# Changing a minibinder's interface with a UPF0102 protein

The starting design was a 94-residue minibinder that laid its second and third helices against a mostly helical surface of the UPF0102 protein DEQ75_02000, from Pseudomonadota.

Target sequence: MTKSRKKAEWNGRMAEHLVALFYRIRGYRLLHRRYRCHGGEIDLIMTRRSTFAFIEVKWRARADTPLDAVLPGPRQRRRIRAAASHFLAGIGMMEPVCRFDIVILSGWLNWLIYADTD

Starting binder: MSAEEQLEALRRRAGKAFKAAYKELKKRDPALARRFKEDFDLVRELIEMFMLGLADDPEIREDFGRYYRLVKQAVRIAFEAYGLDPSFLDEFPD

Backbone model:
Amino acid sequence: MTKSRKKAEWNGRMAEHLVALFYRIRGYRLLHRRYRCHGGEIDLIMTRRSTFAFIEVKWRARADTPLDAVLPGPRQRRRIRAAASHFLAGIGMMEPVCRFDIVILSGWLNWLIYADTD
Amino acid sequence: MSAEEQLEALRRRAGKAFKAAYKELKKRDPALARRFKEDFDLVRELIEMFMLGLADDPEIREDFGRYYRLVKQAVRIAFEAYGLDPSFLDEFPD
């Protein structure tokens, strides 16, 4: 459904803004939105003190969609890690403190922050 | 009141509240005021996206109430994060 996909795209864009706001009020600074490199991409790159947060934002259009259907699979996780590595190499940090967060929004009022420490 | 009129009223009132709060916060703590402004700029962008979508996209118009509540919550969060009073939002029920 073309209408349904356009609405999902709008929800995703609005979700990214909300997630950025959420992290900013927790003390993070926004460095990049929709960072892309060869073989990698990530929705948000943010930093607080000496910690870098690499954040993927997922909009769950249906409340009954299983979480495993929206969580990144192995390929997407590799792409997120590739984007993080590319970014960090560009700023010259060798062993920065990093966190990889997956933020899932369901119905705008239900926020799940899933830390992917692997 | 039309969807466009409701959203524009909220936009104007939130902008007025922002200007007043920013002015007072800047007197006390200019660095904190700058952070507040940066955070509120994200809210301003959300409102602008919603205004454009409302004008151009029937799907956004059909779901006006959900987006309207989202924008109000974003305004509330931005004020509360800085200890600022968001009660002017009570003028704008769902």

The binder's helix 2 covered a largely hydrophobic strip running from target Trp10 through Met14, His17 and Leu18 to Leu21, and offered two acidic residues to target Arg24. Helix 3 reached from target Lys3 and Lys7 to Ile25.

All structures and binding outcomes here were computed, not measured. Each mutant was made from the working design, meaning the best so far, and compared with it.

## L46W

Binder Leu46, in helix 2, rested against target Met14, His17 and Leu18. In our computational screen, L46W was predicted to weaken binding greatly. The mutant could not be placed reliably on the target, perhaps because a rigid indole was too bulky for this central site.

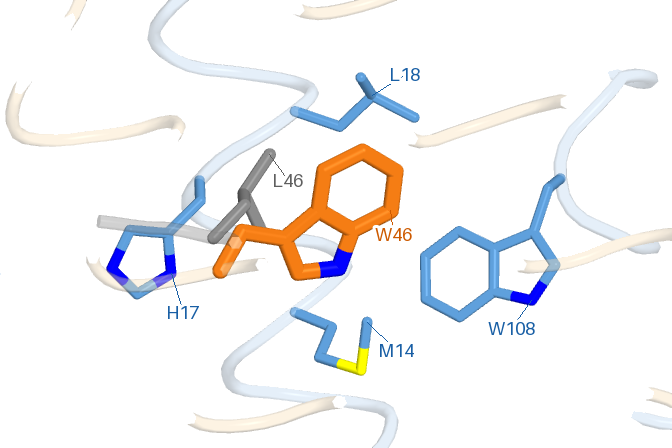
L46W beside target Met14, His17, Leu18 and Trp108, with the old side chain gray, the new one orange and target residues blue. Here and below, any dashes link polar atoms that lie close in one sampled model; the text follows the consensus of the predictions, so the two can differ.

## D39Q

Binder Asp39, in helix 2, touched target Leu21 and formed a salt bridge with Arg24. Once D39Q was introduced, the design became a weaker binder in the prediction. No dependable complex emerged. Glutamine is longer and neutral, so either reach or charge may have mattered.

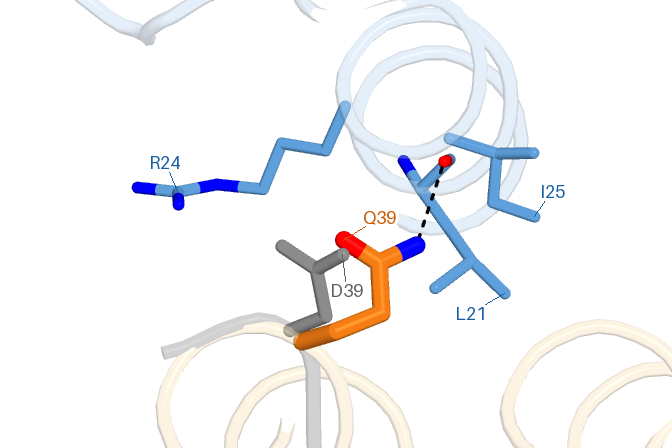
D39Q with target Leu21, Arg24 and Ile25.

## Y67R

Binder Tyr67, in helix 3, hydrogen-bonded to target Asn11 and leaned on Met14. For Y67R, the predicted call was reduced binding. Its placement was uncertain, but arginine probably made a poor substitute for a ring that combined packing with a hydrogen bond.

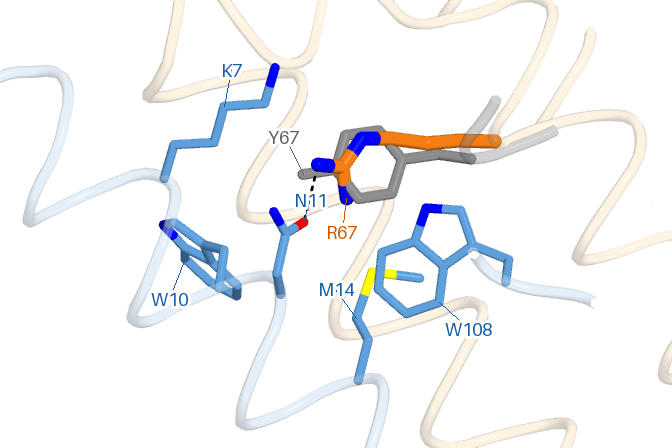
Y67R with target Lys7, Trp10, Asn11, Met14 and Trp108.

## E45F

Binder Glu45, in helix 2, lay against target His17 and hydrogen-bonded to it. As a variant of the working design, E45F was predicted to be a much weaker binder. It found no convincing position on the target, possibly because phenylalanine cannot supply that hydrogen bond.

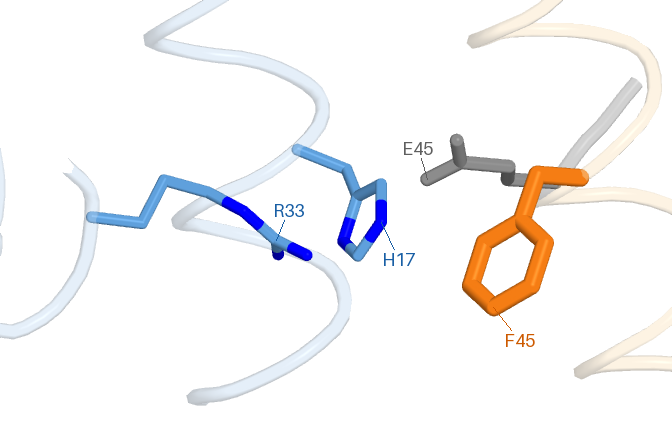
E45F laid onto the earlier design's pose, with target His17 and Arg33.

## D39E

D39E lengthened binder Asp39, the partner of target Leu21 and Arg24, by one carbon while keeping its charge. In our screen, it was predicted to weaken binding. The bound arrangement was unresolved, but alongside D39Q the result suggested that aspartate's short reach mattered.

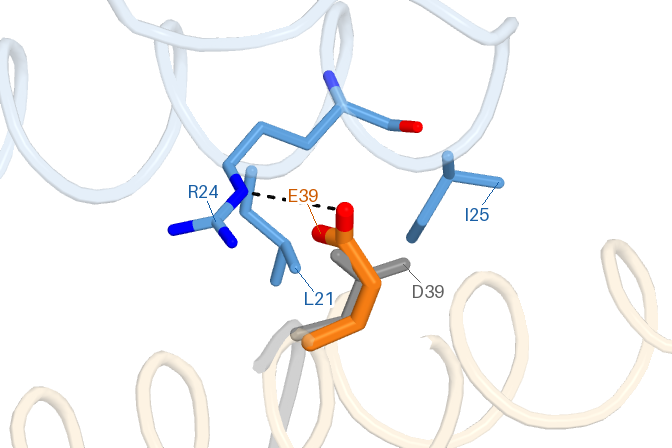
D39E with target Leu21, Arg24 and Ile25.

## L46M

L46M replaced the binder's branched leucine over target Met14, His17 and Leu18 with an unbranched side chain. Once it was introduced, predicted binding became much tighter, and this mutant became the working design.

Met46 touched target Met14 and His17. Elsewhere, binder Glu45 gained a salt bridge to target Arg33, and binder Phe50 and Ile77 reached target Trp10 and Leu21, respectively, while binder Leu42 and Leu70 each gave up some packing. Flexible methionine may have let the helices settle more favorably.

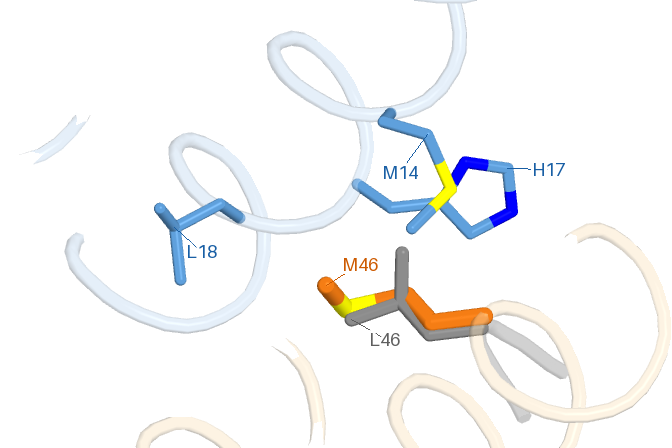
L46M with target Met14, His17 and Leu18.

## D39R

D39R reversed the charge of binder Asp39, which still touched target Leu21 and paired with Arg24. The predicted call was sharply reduced binding. The binder sat differently, with Arg39 against target Ile25 and hydrogen-bonded to its backbone. Repulsion from target Arg24 plausibly drove the move.

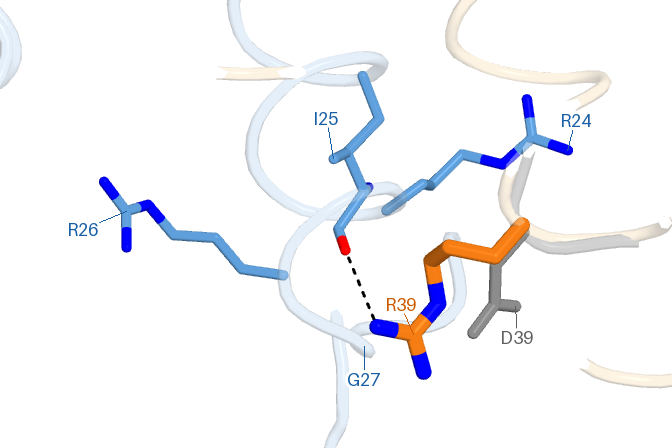
D39R with the old binder laid onto the new pose, showing target Arg24, Ile25, Arg26 and Gly27.

## E59Y and D63W

In helix 3, binder Glu59 touched target Lys3 and Lys7, while binder Asp63 formed a salt bridge with that same Lys7. The variant carrying E59Y and D63W was modelled as a far weaker binder. Tyr59 still touched target Lys7, but Trp63 found no lasting partner. Removing acids beside lysines was probably costly, though neither change was tested alone.

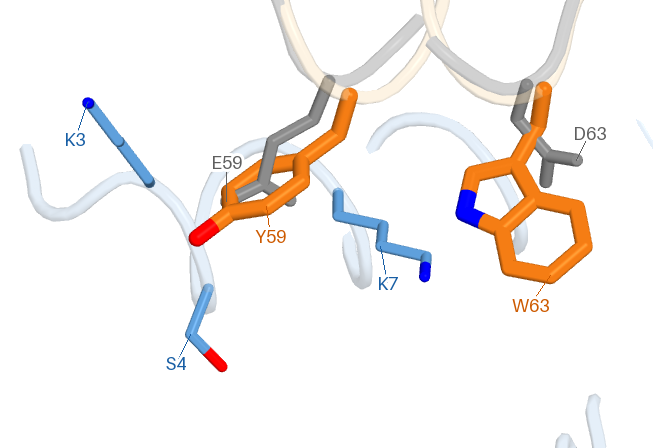
E59Y and D63W with target Lys3, Ser4 and Lys7.

## V71F

Binder Val71, in helix 3, only grazed target Met14. Our screen predicted that V71F would weaken binding greatly. No trustworthy complex formed in the model, so crowding by the larger ring was only a possible explanation.

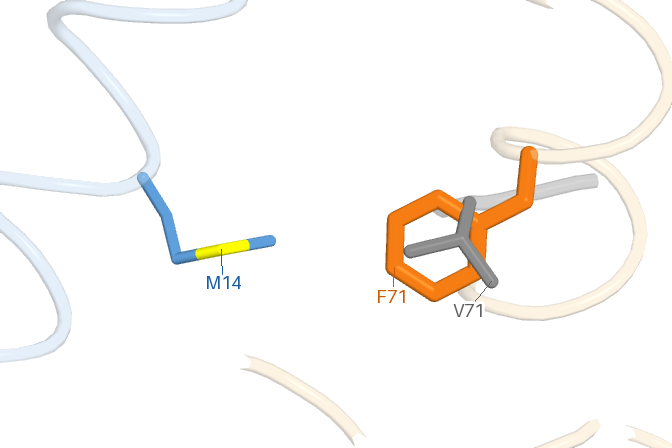
V71F with target Met14.

## R66Q

Binder Arg66, in helix 3, rested on target Trp108 and held its positive charge near target Lys7. With R66Q introduced, the design became a tighter binder in the prediction, and the change was carried forward.

Gln66 kept the contact with target Trp108. Binder Tyr67 traded packing on target Asn11 for Trp108, and binder Ile77 reached target Ile25. Neutral glutamine likely relieved repulsion while remaining long enough to meet the ring.

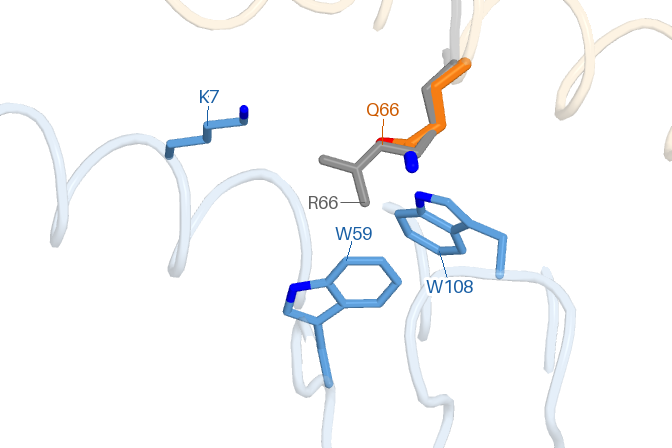
R66Q with target Lys7, Trp59 and Trp108.

## A81N

Binder Ala81, in helix 3, sat against target Ile25. The prediction for A81N was reduced binding. Asn81 touched the same residue, so the contacts did not explain the loss, although a polar amide may suit isoleucine less well than a methyl group does.

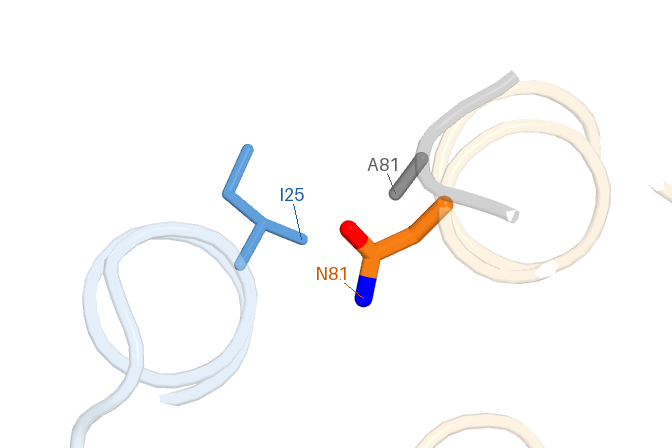
A81N with target Ile25.

## M46R

In the working design, binder Met46 now contacted target Met14, His17 and Leu18. The M46R variant was expected to be a much weaker binder. It lacked a well-defined bound position, probably because burying a charge in this greasy patch was expensive.

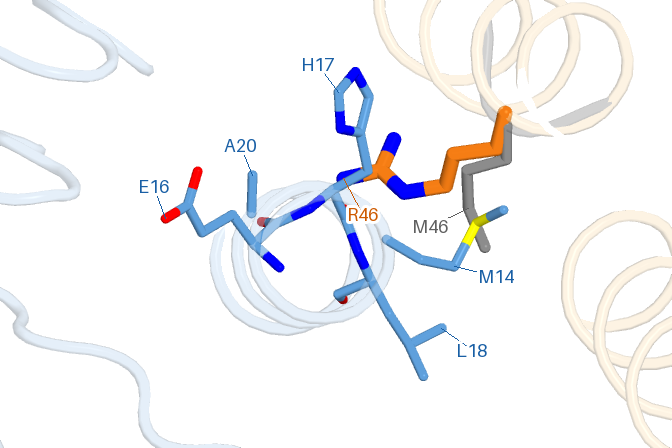
M46R laid onto the earlier design's pose, with target Met14, Glu16, His17, Leu18 and Ala20.

## F50I and A81E

Binder Phe50, in helix 2, met target Trp10, while binder Ala81 met target Ile25. In our screen, F50I with A81E was predicted to weaken binding greatly. Both positions kept their partners, and Ile50 added target Met14. However, binder Met49 lost a backbone hydrogen bond to target Trp10, and binder Gln66 and Tyr67 left target Trp108. Either the missing ring or the acid beside isoleucine could have contributed.

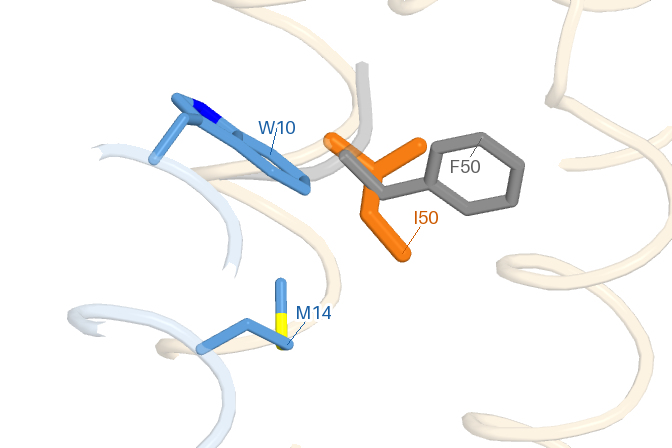
F50I with target Trp10 and Met14.

## M49Q

Besides its backbone hydrogen bond to target Trp10, binder Met49 in helix 2 lay across target Arg13, Met14 and His17. Once M49Q was introduced, modelled binding became far weaker. Gln49 touched only target Trp10, and binder Ile77 lost target Leu21 and Ile25. An amide of similar length apparently could not replace methionine's nonpolar surface.

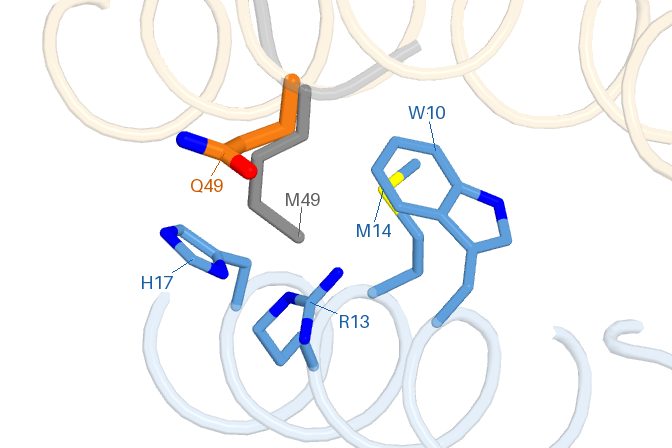
M49Q with target Trp10, Arg13, Met14 and His17.

## E59D

E59D shortened binder Glu59, which lay against target Lys3 and Lys7. The predicted call was essentially unchanged binding, so the working design kept glutamate. Asp59 retained only target Lys3, while binder Asp57 gained target Lys6 and binder Ile77 lost target Ile25. With the charge preserved, exact length seemed unimportant here.

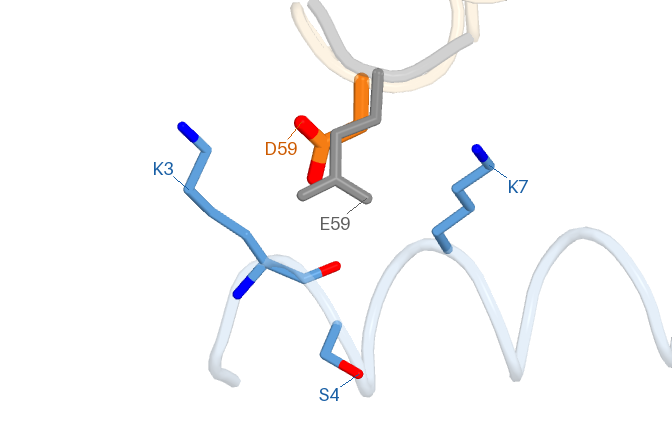
E59D with target Lys3, Ser4 and Lys7.

## I60F

Binder Ile60, in helix 3, nestled against target Trp10. As a variant of the working design, I60F was predicted to be a weaker binder. Phe60 reached both target Lys7 and Trp10. Binder Met49 and Leu52 gained packing on that tryptophan, but binder Phe50 and Tyr67 lost theirs, and Met49's backbone hydrogen bond disappeared. The larger ring may have displaced useful neighbors.

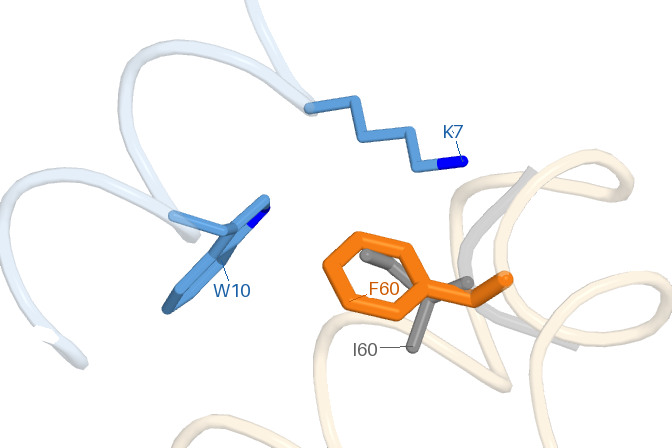
I60F with target Lys7 and Trp10.

## E45K

Binder Glu45 now engaged both target His17 and Arg33. In our screen, E45K was predicted to weaken binding severely. Lys45 merely brushed target His17, the salt bridge vanished, and other contacts with target Trp10 and Ile25 were lost. Together with E45F, this suggested that the site favored an acid.

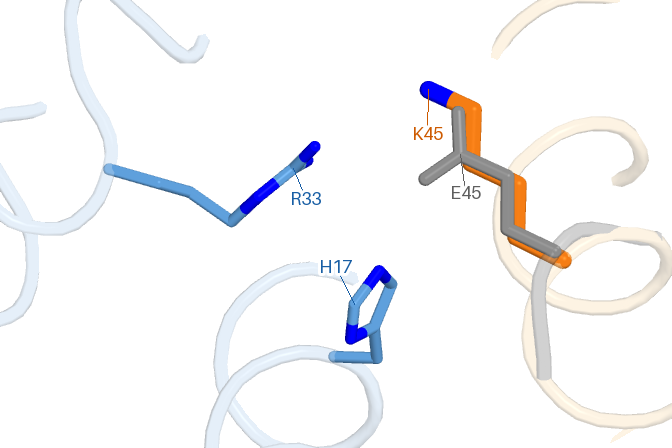
E45K with target His17 and Arg33.

## D63Y

Binder Asp63 still held its salt bridge to target Lys7. Once D63Y was introduced, computed binding became much weaker. Tyr63 lay along that lysine and hydrogen-bonded to it, while binder Asp39 lost target Leu21. A neutral hydrogen bond apparently could not replace the charge pair.

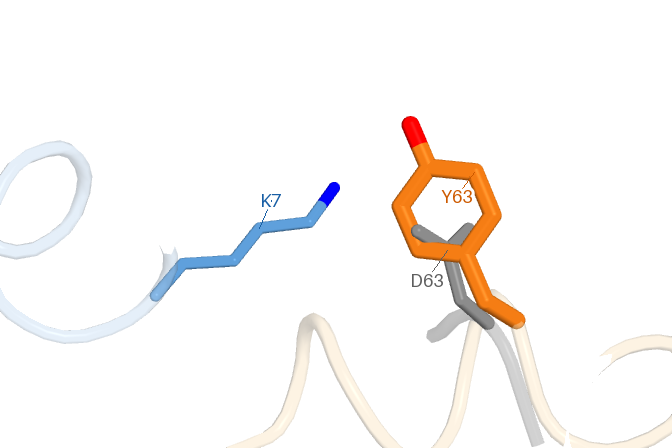
D63Y with target Lys7.

## L42E and A81P

Binder Leu42, in helix 2, contacted target Ala20, Leu21 and Arg24, and binder Ala81 contacted target Ile25. For L42E with A81P, the predicted call was enhanced binding, and both entered the working design.

Glu42 kept leucine's partners while adding a hydrogen bond to target His17 and salt bridges to Arg24 and Arg33. Pro81 stayed on target Ile25. In exchange, binder Asp39 lost its salt bridge and its contact with target Leu21, and binder Glu45 lost its hydrogen bond. Glu42 may have taken over their polar roles, but its effect was never separated from proline's.

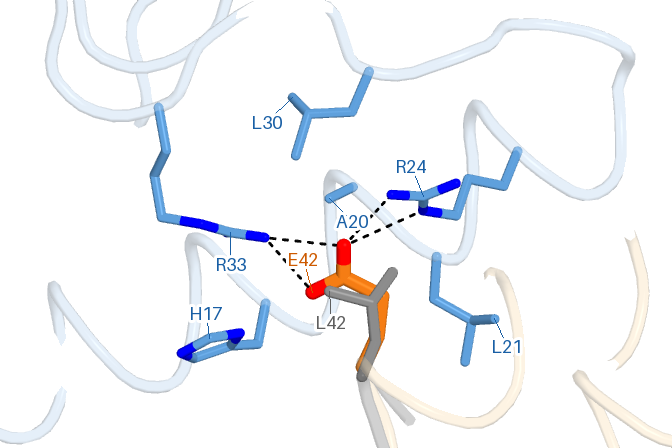
L42E with target His17, Ala20, Leu21, Arg24, Leu30 and Arg33.

## The resulting design and what the target favored

The best design carried L42E, L46M, R66Q and A81P. Its interface was modelled with confidence, and it was predicted to bind far better than the start.

Final binder: MSAEEQLEALRRRAGKAFKAAYKELKKRDPALARRFKEDFDEVREMIEMFMLGLADDPEIREDFGQYYRLVKQAVRIAFEPYGLDPSFLDEFPD

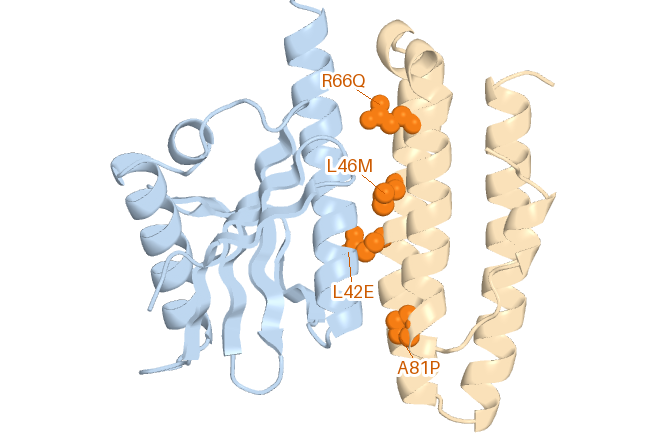
The whole final complex, with the target pale blue, the binder pale orange and side chains that differ from the start as orange spheres.

The predictions favored a flexible, nonpolar center, with binder Met46 and Met49 covering the area around target Met14. Near target Trp10 and Asn11, they preferred isoleucine at binder position 60 and tyrosine at 67. Target Ile25 was best served by designs with compact, nonpolar alanine or proline at binder position 81.

Around that center, they favored acids facing the target's basic residues: binder Asp39, Glu42 and Glu45 near target Arg24, Arg33 and His17, and binder Asp63 opposite target Lys7. Either acid served at binder position 59, while neutral glutamine suited 66.

The changes to avoid, by these predictions, were positive charge near those basic residues, polar replacements for the central methionines, and bulky rings at binder positions 45, 46, 60, 63 and 71.